Biochemist: Which surface of the flagellar assembly factor FliW does this nanobody cover?

Target: MLSNIDTSAGAAVVDTVTVDTLICGPIEVPEDRIITFETPLLGFPDHEQFVIYQTKPGPLFWLQSITDKDVAFAVLMPFQVGMDPDYDINAEDLELLGVDDLQEVSVYTMVTLDGDPQNTTTNLRAPILVGRSRAVQVVYDNDALELRYPLARLAQMDAPRK

Starting nanobody: QVQLQESGGGLVQAGGSLRLSCAASGSFSSSVYVGWYRQAPGKQRELVAHSNAGGITYYADSVKGRFTISRDNAKNTVYLQMNSLKPEDTAVYYCNAIVSLDDGLLMRYWGQGTQVTVSS

Backbone model:
Amino acid sequence: MLSNIDTSAGAAVVDTVTVDTLICGPIEVPEDRIITFETPLLGFPDHEQFVIYQTKPGPLFWLQSITDKDVAFAVLMPFQVGMDPDYDINAEDLELLGVDDLQEVSVYTMVTLDGDPQNTTTNLRAPILVGRSRAVQVVYDNDALELRYPLARLAQMDAPRK
Amino acid sequence: QVQLQESGGGLVQAGGSLRLSCAASGSFSSSVYVGWYRQAPGKQRELVAHSNAGGITYYADSVKGRFTISRDNAKNTVYLQMNSLKPEDTAVYYCNAIVSLDDGLLMRYWGQGTQVTVSS
Repeated sequence: MLSNIDTSAGAAVVDTVTVDTLICGPIEVPEDRIITFETPLLGFPDHEQFVIYQTKPGPLFWLQSITDKDVAFAVLMPFQVGMDPDYDINAEDLELLGVDDLQEVSVYTMVTLDGDPQNTTTNLRAPILVGRSRAVQVVYDNDALELRYPLARLAQMDAPRK
Repeated sequence: QVQLQESGGGLVQAGGSLRLSCAASGSFSSSVYVGWYRQAPGKQRELVAHSNAGGITYYADSVKGRFTISRDNAKNTVYLQMNSLKPEDTAVYYCNAIVSLDDGLLMRYWGQGTQVTVSS
């Protein structure tokens, strides 16, 4: 008994579900990676469960409904790409997410894509907060949080000097 | 609201080539996915080729090495170059795009189709 080390939790052996996605068709997702919105995304009240995944390394993620392949969104993590929006994440938000600490919260923002980077924007005013397996979308009444923040500013901030 | 229109289909002899075009009423620069599907009479529609916004492409095994998807952003047009055509390639070919809308929402649009007939 004491000689048995249970490696199933450490070996990432978890049940999976197949999720039909808009971008990639069927993908296999661990059940503990499914997020549940505690309040619905604006305009999508019938869609509570989503997965966030990437198709390649980089700043872009897909937010996919697990029940409807045709409901999907492009998102990014603003803090991972060098943005520093001043969000007032409060105790009520943490309680909804089921976490105790801001360090447990991941932040995503919706991306309106364009082939010209000058036209690709992200909505900093309505972030999606994710804690473990729960999510909420919060809309801030703060004009400093841009609705259409140009991603081109990130290239200027992160580009090496020439 | 995007509208897609295919062109370039027609009758061609086996071993021949055609280039299909898909023109968009809006910019393809906002598309995250463009794809070509085909449907033979009495068959299910099948994926032939697609390209994502990062330029990564996929081809069905039945067309790999013979078909090439490409894009010309200046003309708002996506192409399917079809070489070494076989009678089995006879179908209606449909263009398809997934476009980014406001608030991050993604939407899929279909064209009307163009007939390709490959005679033996």

Structural biologist: A largely hydrophobic patch of strands and loops, including FliW's Leu22, Ile23, Phe44, Trp62 and Phe73. The nanobody's CDR3 lies across it, pairing backbones with target Ala72 and Ala74, while CDR1 reaches the target loop from Leu113 to Gly115. Numbering is sequential along each chain, and every swap is in the nanobody. All structures and outcomes here come from computation, with no experiment behind them.

Biochemist: With the starting design as the reference, what does p.Ile98Phe + p.Asp103Leu + p.Gly104Arg do?

Structural biologist: It ranks far lower, with no reliable placement on FliW. In the reference, Ile98 rests against target Leu22 and Ile23, Asp103 is peripheral, and Gly104 pairs backbones with target Ala74. Bulkier side chains may crowd this part of CDR3, but no swap can be singled out.

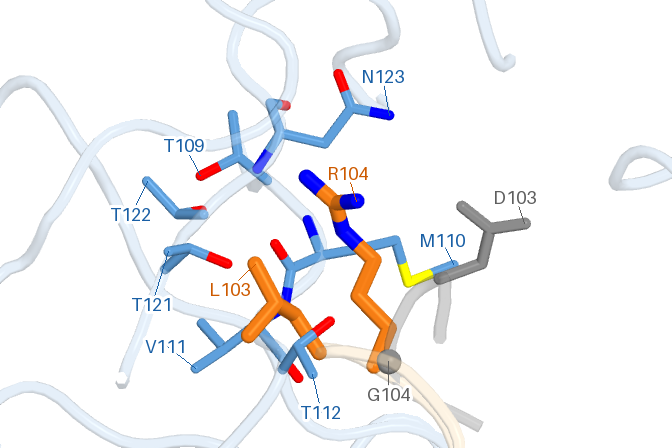
Swaps p.Gly104Arg + p.Asp103Leu laid onto the earlier pose near target Met110, Thr112 and Asn123, with old side chains gray, new ones orange and target residues blue. Only one of the repeated predictions is pictured each time, with dashes for its possible hydrogen bonds; the text follows the consensus of the predictions, so the two can differ.

Biochemist: And p.Ser100Gly + p.Leu105Ala?

Structural biologist: Binding is much less likely, by the model, which again finds no trustworthy pose. Ser100 normally hydrogen-bonds to the backbone of target Leu113, and Leu105 touches target Phe44 and Phe73. Trimming both probably weakens a polar and a hydrophobic anchor together.

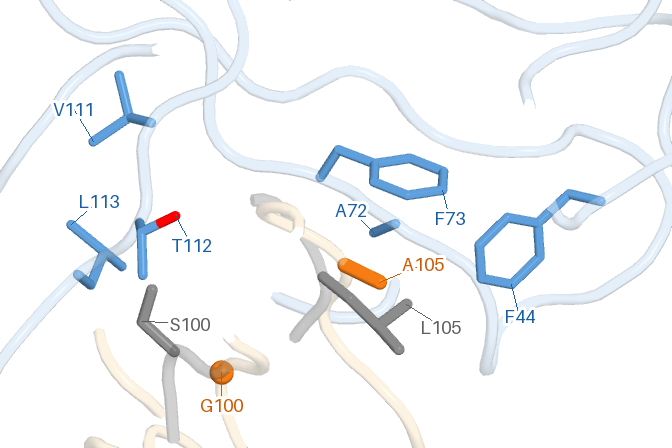
Swaps p.Leu105Ala + p.Ser100Gly near target Phe44, Phe73 and Leu113.

Biochemist: What about p.Asp103Asn + p.Leu105Phe?

Structural biologist: That pair ranks higher and becomes the reference. Where Asp103 only grazed FliW, Asn103 hydrogen-bonds to target Asn123 and, through its backbone, to target Thr112. Phe105 keeps the leucine's partners, target Phe44 and Phe73. A neutral amide and a ring among rings both plausibly suit the site, though their contributions are inseparable.

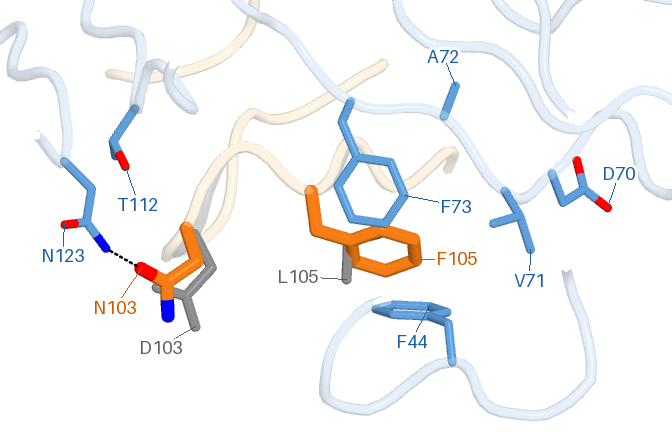
Swaps p.Asp103Asn + p.Leu105Phe with target Phe44, Phe73, Thr112 and Asn123.

Biochemist: How does p.Ser30Tyr + p.Leu106Val fare?

Structural biologist: It is far inferior by the score. Val106 keeps the backbone bond to target Ala72 but loses the leucine's reach to target Trp62 and Phe73, perhaps leaving a cavity. In CDR1, Tyr30 settles against target Leu113 through Gly115, which serine only skimmed, while neighbouring Ser29 loses its hydrogen bonds there.

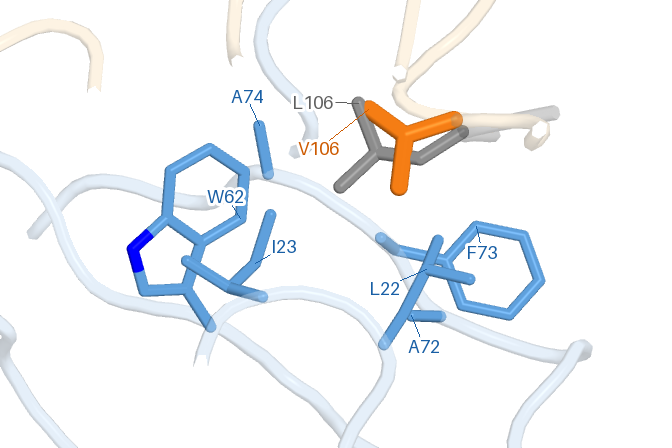
Swap p.Leu106Val among target Leu22, Trp62, Ala72 and Phe73.

Biochemist: What happens with p.Ser100Thr + p.Asp102Gly?

Structural biologist: It is predicted to bind more weakly. Thr100 preserves the hydrogen bond to target Leu113 and adds contact with target Thr112. Glycine, however, gives up Asp102's salt bridge to target Arg148, which may be the cost.

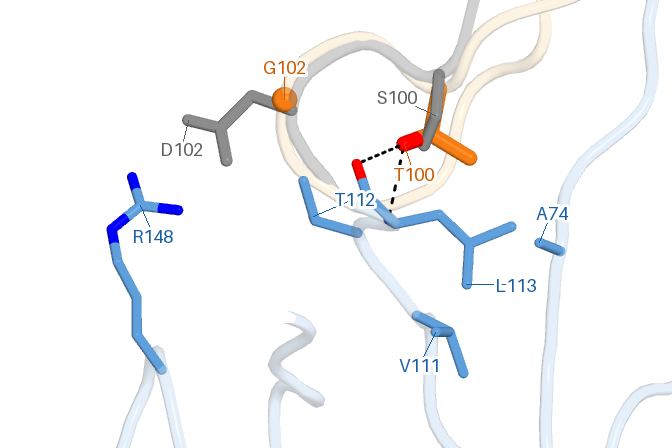
Swaps p.Ser100Thr + p.Asp102Gly near target Thr112, Leu113 and Arg148.

Biochemist: Next is p.Ile98Val + p.Leu101Gly + p.Phe105Ala.

Structural biologist: This step ranks lower. Val98 still meets target Leu22 but loses Ile23, and position 101 stays marginal. Ala105 touches target Phe44 and Phe73 with far less surface than a ring offers, and Asn103's hydrogen bonds disappear. Thinner hydrophobic packing is a reasonable explanation.

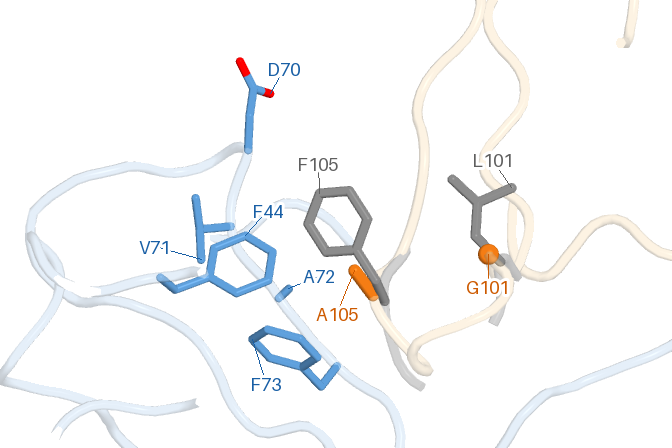
Swaps p.Phe105Ala + p.Leu101Gly, with target Phe44 and Phe73.

Biochemist: And p.Ala53Ser + p.Leu101Gly + p.Arg108Ala?

Structural biologist: This is expected to be a much stronger binder, and all three swaps carry forward. The pose shifts. In CDR2, where Ala53 had no lasting contact, Ser53 hydrogen-bonds to the backbone of target Gly115 and Asp116. Gly101 remains marginal, and Ala108 touches target Leu22 without the arginine's hydrogen bond. Ser29 releases its loop, while Tyr33 gains target Leu60 and framework Gln44 gains target Ile27. The gain may belong to the whole rearrangement.

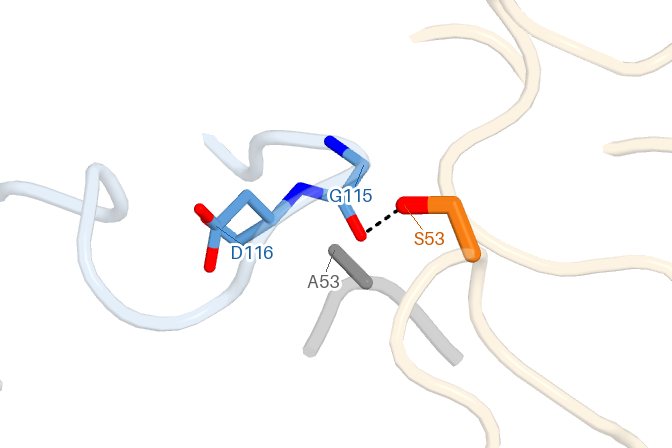
Swap p.Ala53Ser by target Gly115 and Asp116, with the old binder laid onto the new pose.

Biochemist: From that reference, what of p.Ile56Ser + p.Ser100Gly + p.Met107Arg?

Structural biologist: It falls far lower in rank. Gly100 loses the hydrogen bond to target Leu113, Ser56 drops isoleucine's faint contact with target Pro117, and Arg107 stays as distant from target Leu22 as methionine. Ser53's backbone pairing goes too, suggesting a looser hold on that target loop.

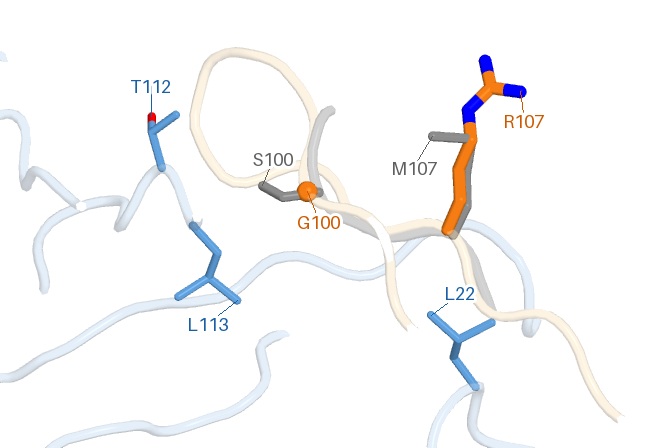
Swaps p.Ser100Gly + p.Met107Arg near target Leu22, Thr112 and Leu113.

Biochemist: What does p.Tyr33Leu + p.Ser100Gly give?

Structural biologist: A design much less likely to bind, by the model. Leu33 loses tyrosine's contact with target Leu60 and only brushes Trp62 of FliW. Gly100 again forfeits its hydrogen bond, and nanobody Leu47 and His50 leave target Lys56. Each Gly100 variant so far has done badly, though always alongside other swaps.

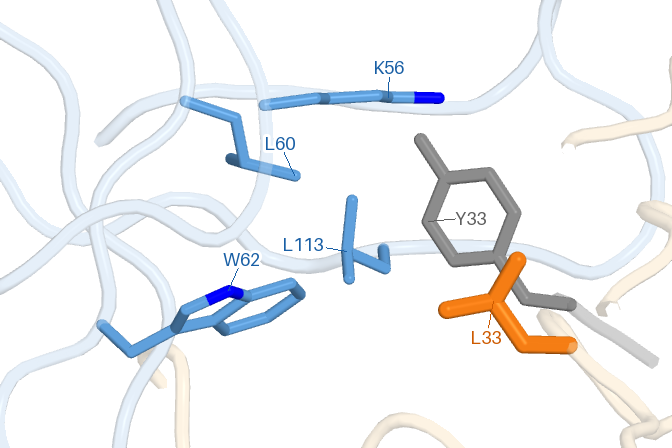
Swap p.Tyr33Leu near target Lys56, Leu60 and Trp62.

Biochemist: How about p.Tyr33Lys + p.Asp102Met?

Structural biologist: Predicted binding is much weaker. Lys33 trades contact with target Leu60 for a hydrogen bond to the backbone of target Ile23, and the pose shifts. Position 102, without its salt bridge in this reference, is marginal either way. The hydrophobic surroundings may suit tyrosine's ring better than a charge.

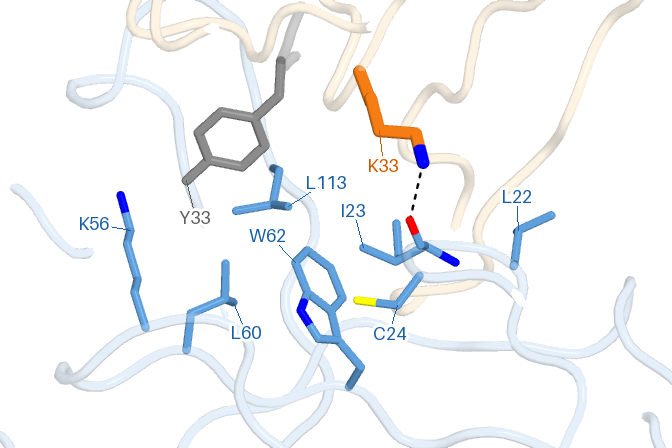
Swap p.Tyr33Lys near target Ile23, Leu60 and Trp62.

Biochemist: And p.Ser31Ala + p.Asn52Asp?

Structural biologist: By the score, it is far inferior. Position 31 only skims target Gly115, before and after. Asp52 abandons asparagine's contact with target Pro117 for a salt bridge to target Lys56, and Ser53 loses its backbone pairing. The new attraction may pull CDR2 out of place.

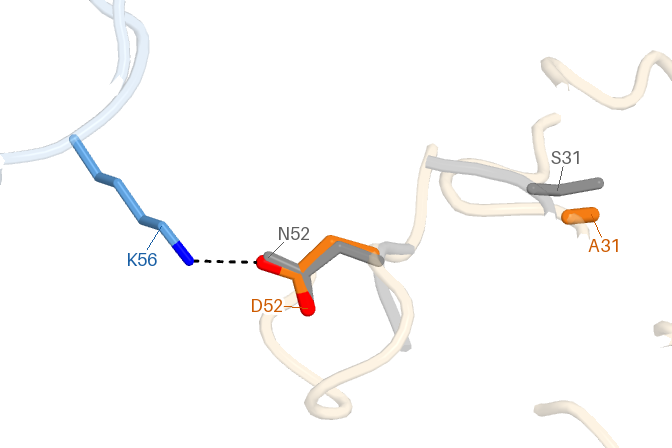
Swaps p.Asn52Asp + p.Ser31Ala, with target Lys56 and the old binder laid onto the new pose.

Biochemist: What comes of p.Ser53Asp + p.Tyr58Asn?

Structural biologist: It ranks far lower, in a shifted pose. Asp53 loses all of serine's hydrogen bonds, perhaps repelled by target Asp114 and Asp116. Asn58 gives up tyrosine's contacts with target Lys56 and Pro57, so CDR2 loosens on both sides.

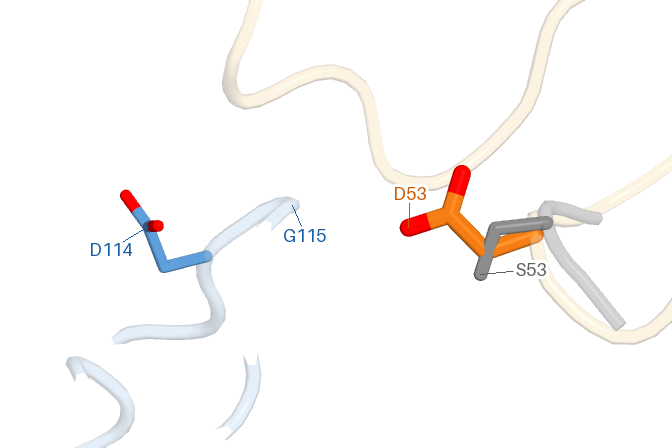
Swap p.Ser53Asp near target Asp114 and Gly115, with the old binder laid onto the new pose.

Biochemist: Then p.Met107Gly + p.Ala108Glu?

Structural biologist: The model considers binding far less likely and cannot place the nanobody reliably. Met107 hardly reached target Leu22, while Ala108 lay against it. A carboxylate beside that leucine could be unfavorable, or glycine could make CDR3 too flexible.

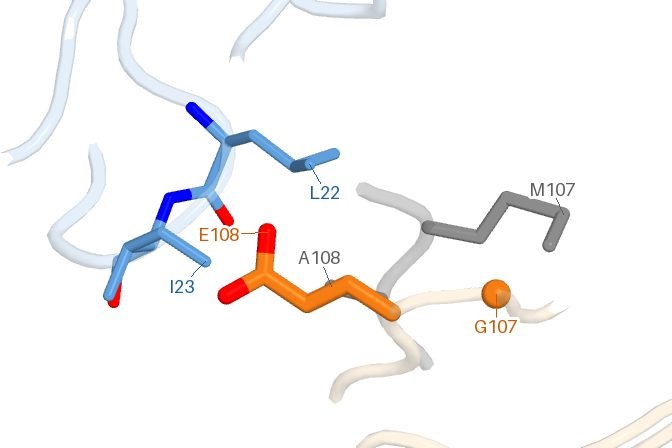
Swaps p.Ala108Glu + p.Met107Gly laid onto the earlier pose near target Leu22 and Ile23.

Biochemist: What about p.Tyr58Phe + p.Asn103Tyr?

Structural biologist: A much weaker binder is expected. Tyr103 loses asparagine's hydrogen bonds to target Thr112 and Asn123, and may be too large there. Phe58 lacks only a hydroxyl, yet it leaves target Lys56 and Pro57, possibly because the wider interface is disturbed.

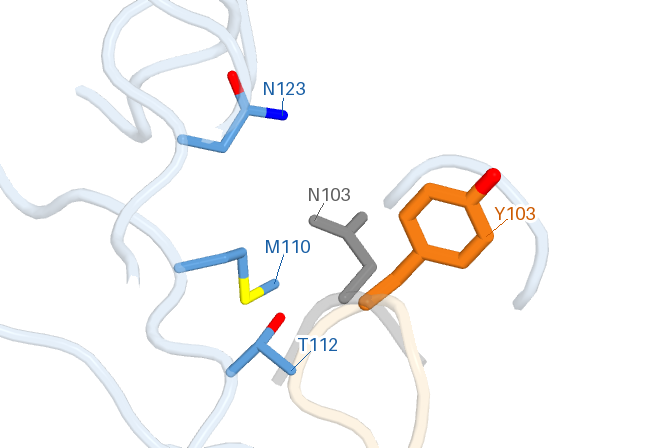
Swap p.Asn103Tyr near target Met110, Thr112 and Asn123.

Biochemist: And p.Ser53Lys + p.Tyr58Arg + p.Ile98Leu?

Structural biologist: This also ranks far lower. Lys53 touches target Gly115 without serine's hydrogen bonds. Arg58 loses target Pro57 and brings a positive charge close to target Lys56, which probably repels it. Leu98 retains the contact with target Ile23.

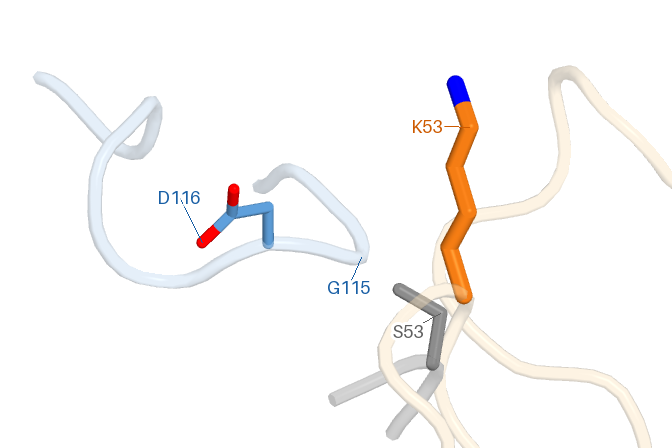
Swap p.Ser53Lys beside target Gly115 and Asp116.

Biochemist: How does p.Phe105Leu + p.Leu106Ala + p.Met107Asn compare?

Structural biologist: It is predicted to bind much more weakly, and the pose moves. Leu105 still reaches target Phe44 and Phe73, and position 107 stays peripheral. Ala106 keeps only its backbone bond to target Ala72, losing the leucine's packing with target Ile23, Trp62 and Phe73. As with valine, the pocket seems underfilled.

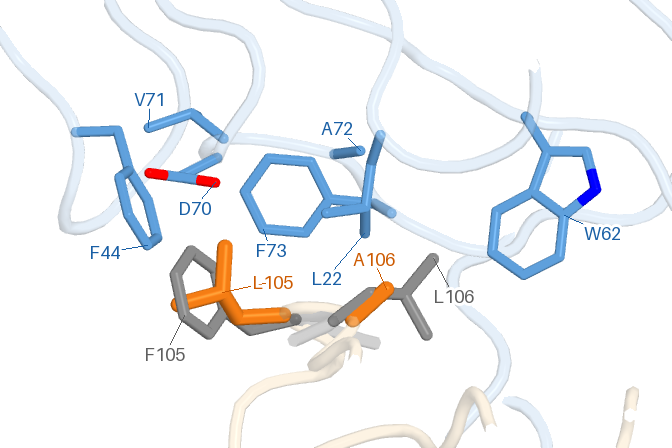
Swaps p.Leu106Ala + p.Phe105Leu among target Phe44, Trp62, Ala72 and Phe73.

Biochemist: And p.Ser31Ala + p.Val99Tyr?

Structural biologist: It is superior by the score and becomes the reference. Ala31 loses serine's faint touch on target Gly115, and neither Val99 nor Tyr99 holds a lasting contact with FliW. Framework Trp110 gains target Cys24, but Ser53 loses hydrogen bonds and Asn52 leaves target Pro117. The contacts do not explain this gain.

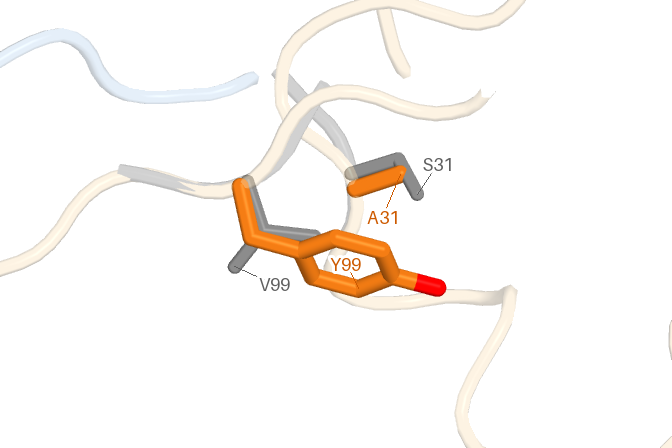
Swaps p.Ser31Ala + p.Val99Tyr, with no target residue close enough to be drawn.

Biochemist: Which design is best overall?

Structural biologist: That one, which ranks far higher than the start and has a confidently predicted interface. It carries p.Ser31Ala + p.Ala53Ser + p.Val99Tyr + p.Leu101Gly + p.Asp103Asn + p.Leu105Phe + p.Arg108Ala.

Final nanobody: QVQLQESGGGLVQAGGSLRLSCAASGSFSSAVYVGWYRQAPGKQRELVAHSNSGGITYYADSVKGRFTISRDNAKNTVYLQMNSLKPEDTAVYYCNAIYSGDNGFLMAYWGQGTQVTVSS

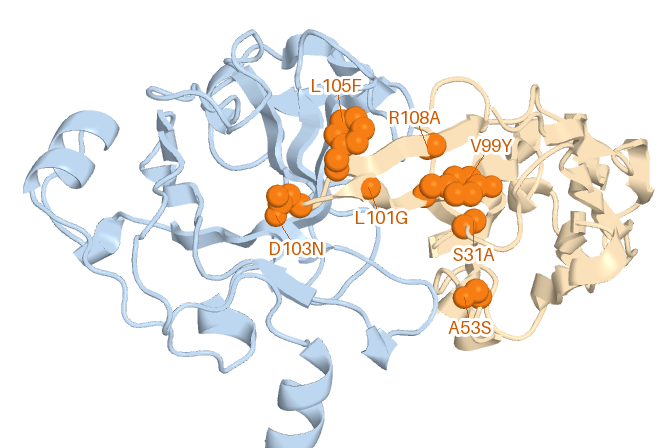
The whole final complex, with the target pale blue, the binder pale orange and side chains that differ from the start as orange spheres.

Biochemist: So what does FliW want from a binder?

Structural biologist: With the caveat that no swap appears alone, the predictions favor a full hydrophobic centre in CDR3: Phe105 against target Phe44 and Phe73, Leu106 against target Trp62 and its neighbours, and Ile98 on target Ile23. Gly104 and Leu106 pair backbones with target Ala74 and Ala72. Around that centre, they favor small, neutral polar residues, with Ser100 at target Leu113, Asn103 at target Thr112 and Ser53 at target Gly115. Tyrosines suit 33, beside target Leu60, and 58, beside target Lys56 and Pro57. The framework helps too, with Tyr37 and Trp110 covering target Ile23 and Cys24.

The predictions disfavor designs with alanine at 105, a shortened 106, glycine at 100, bulk at 103 or 104, glutamate at 108, or a charge at 33, 52, 53 or 58. Even a new salt bridge or hydrogen bond is no guarantee when existing packing is lost with it.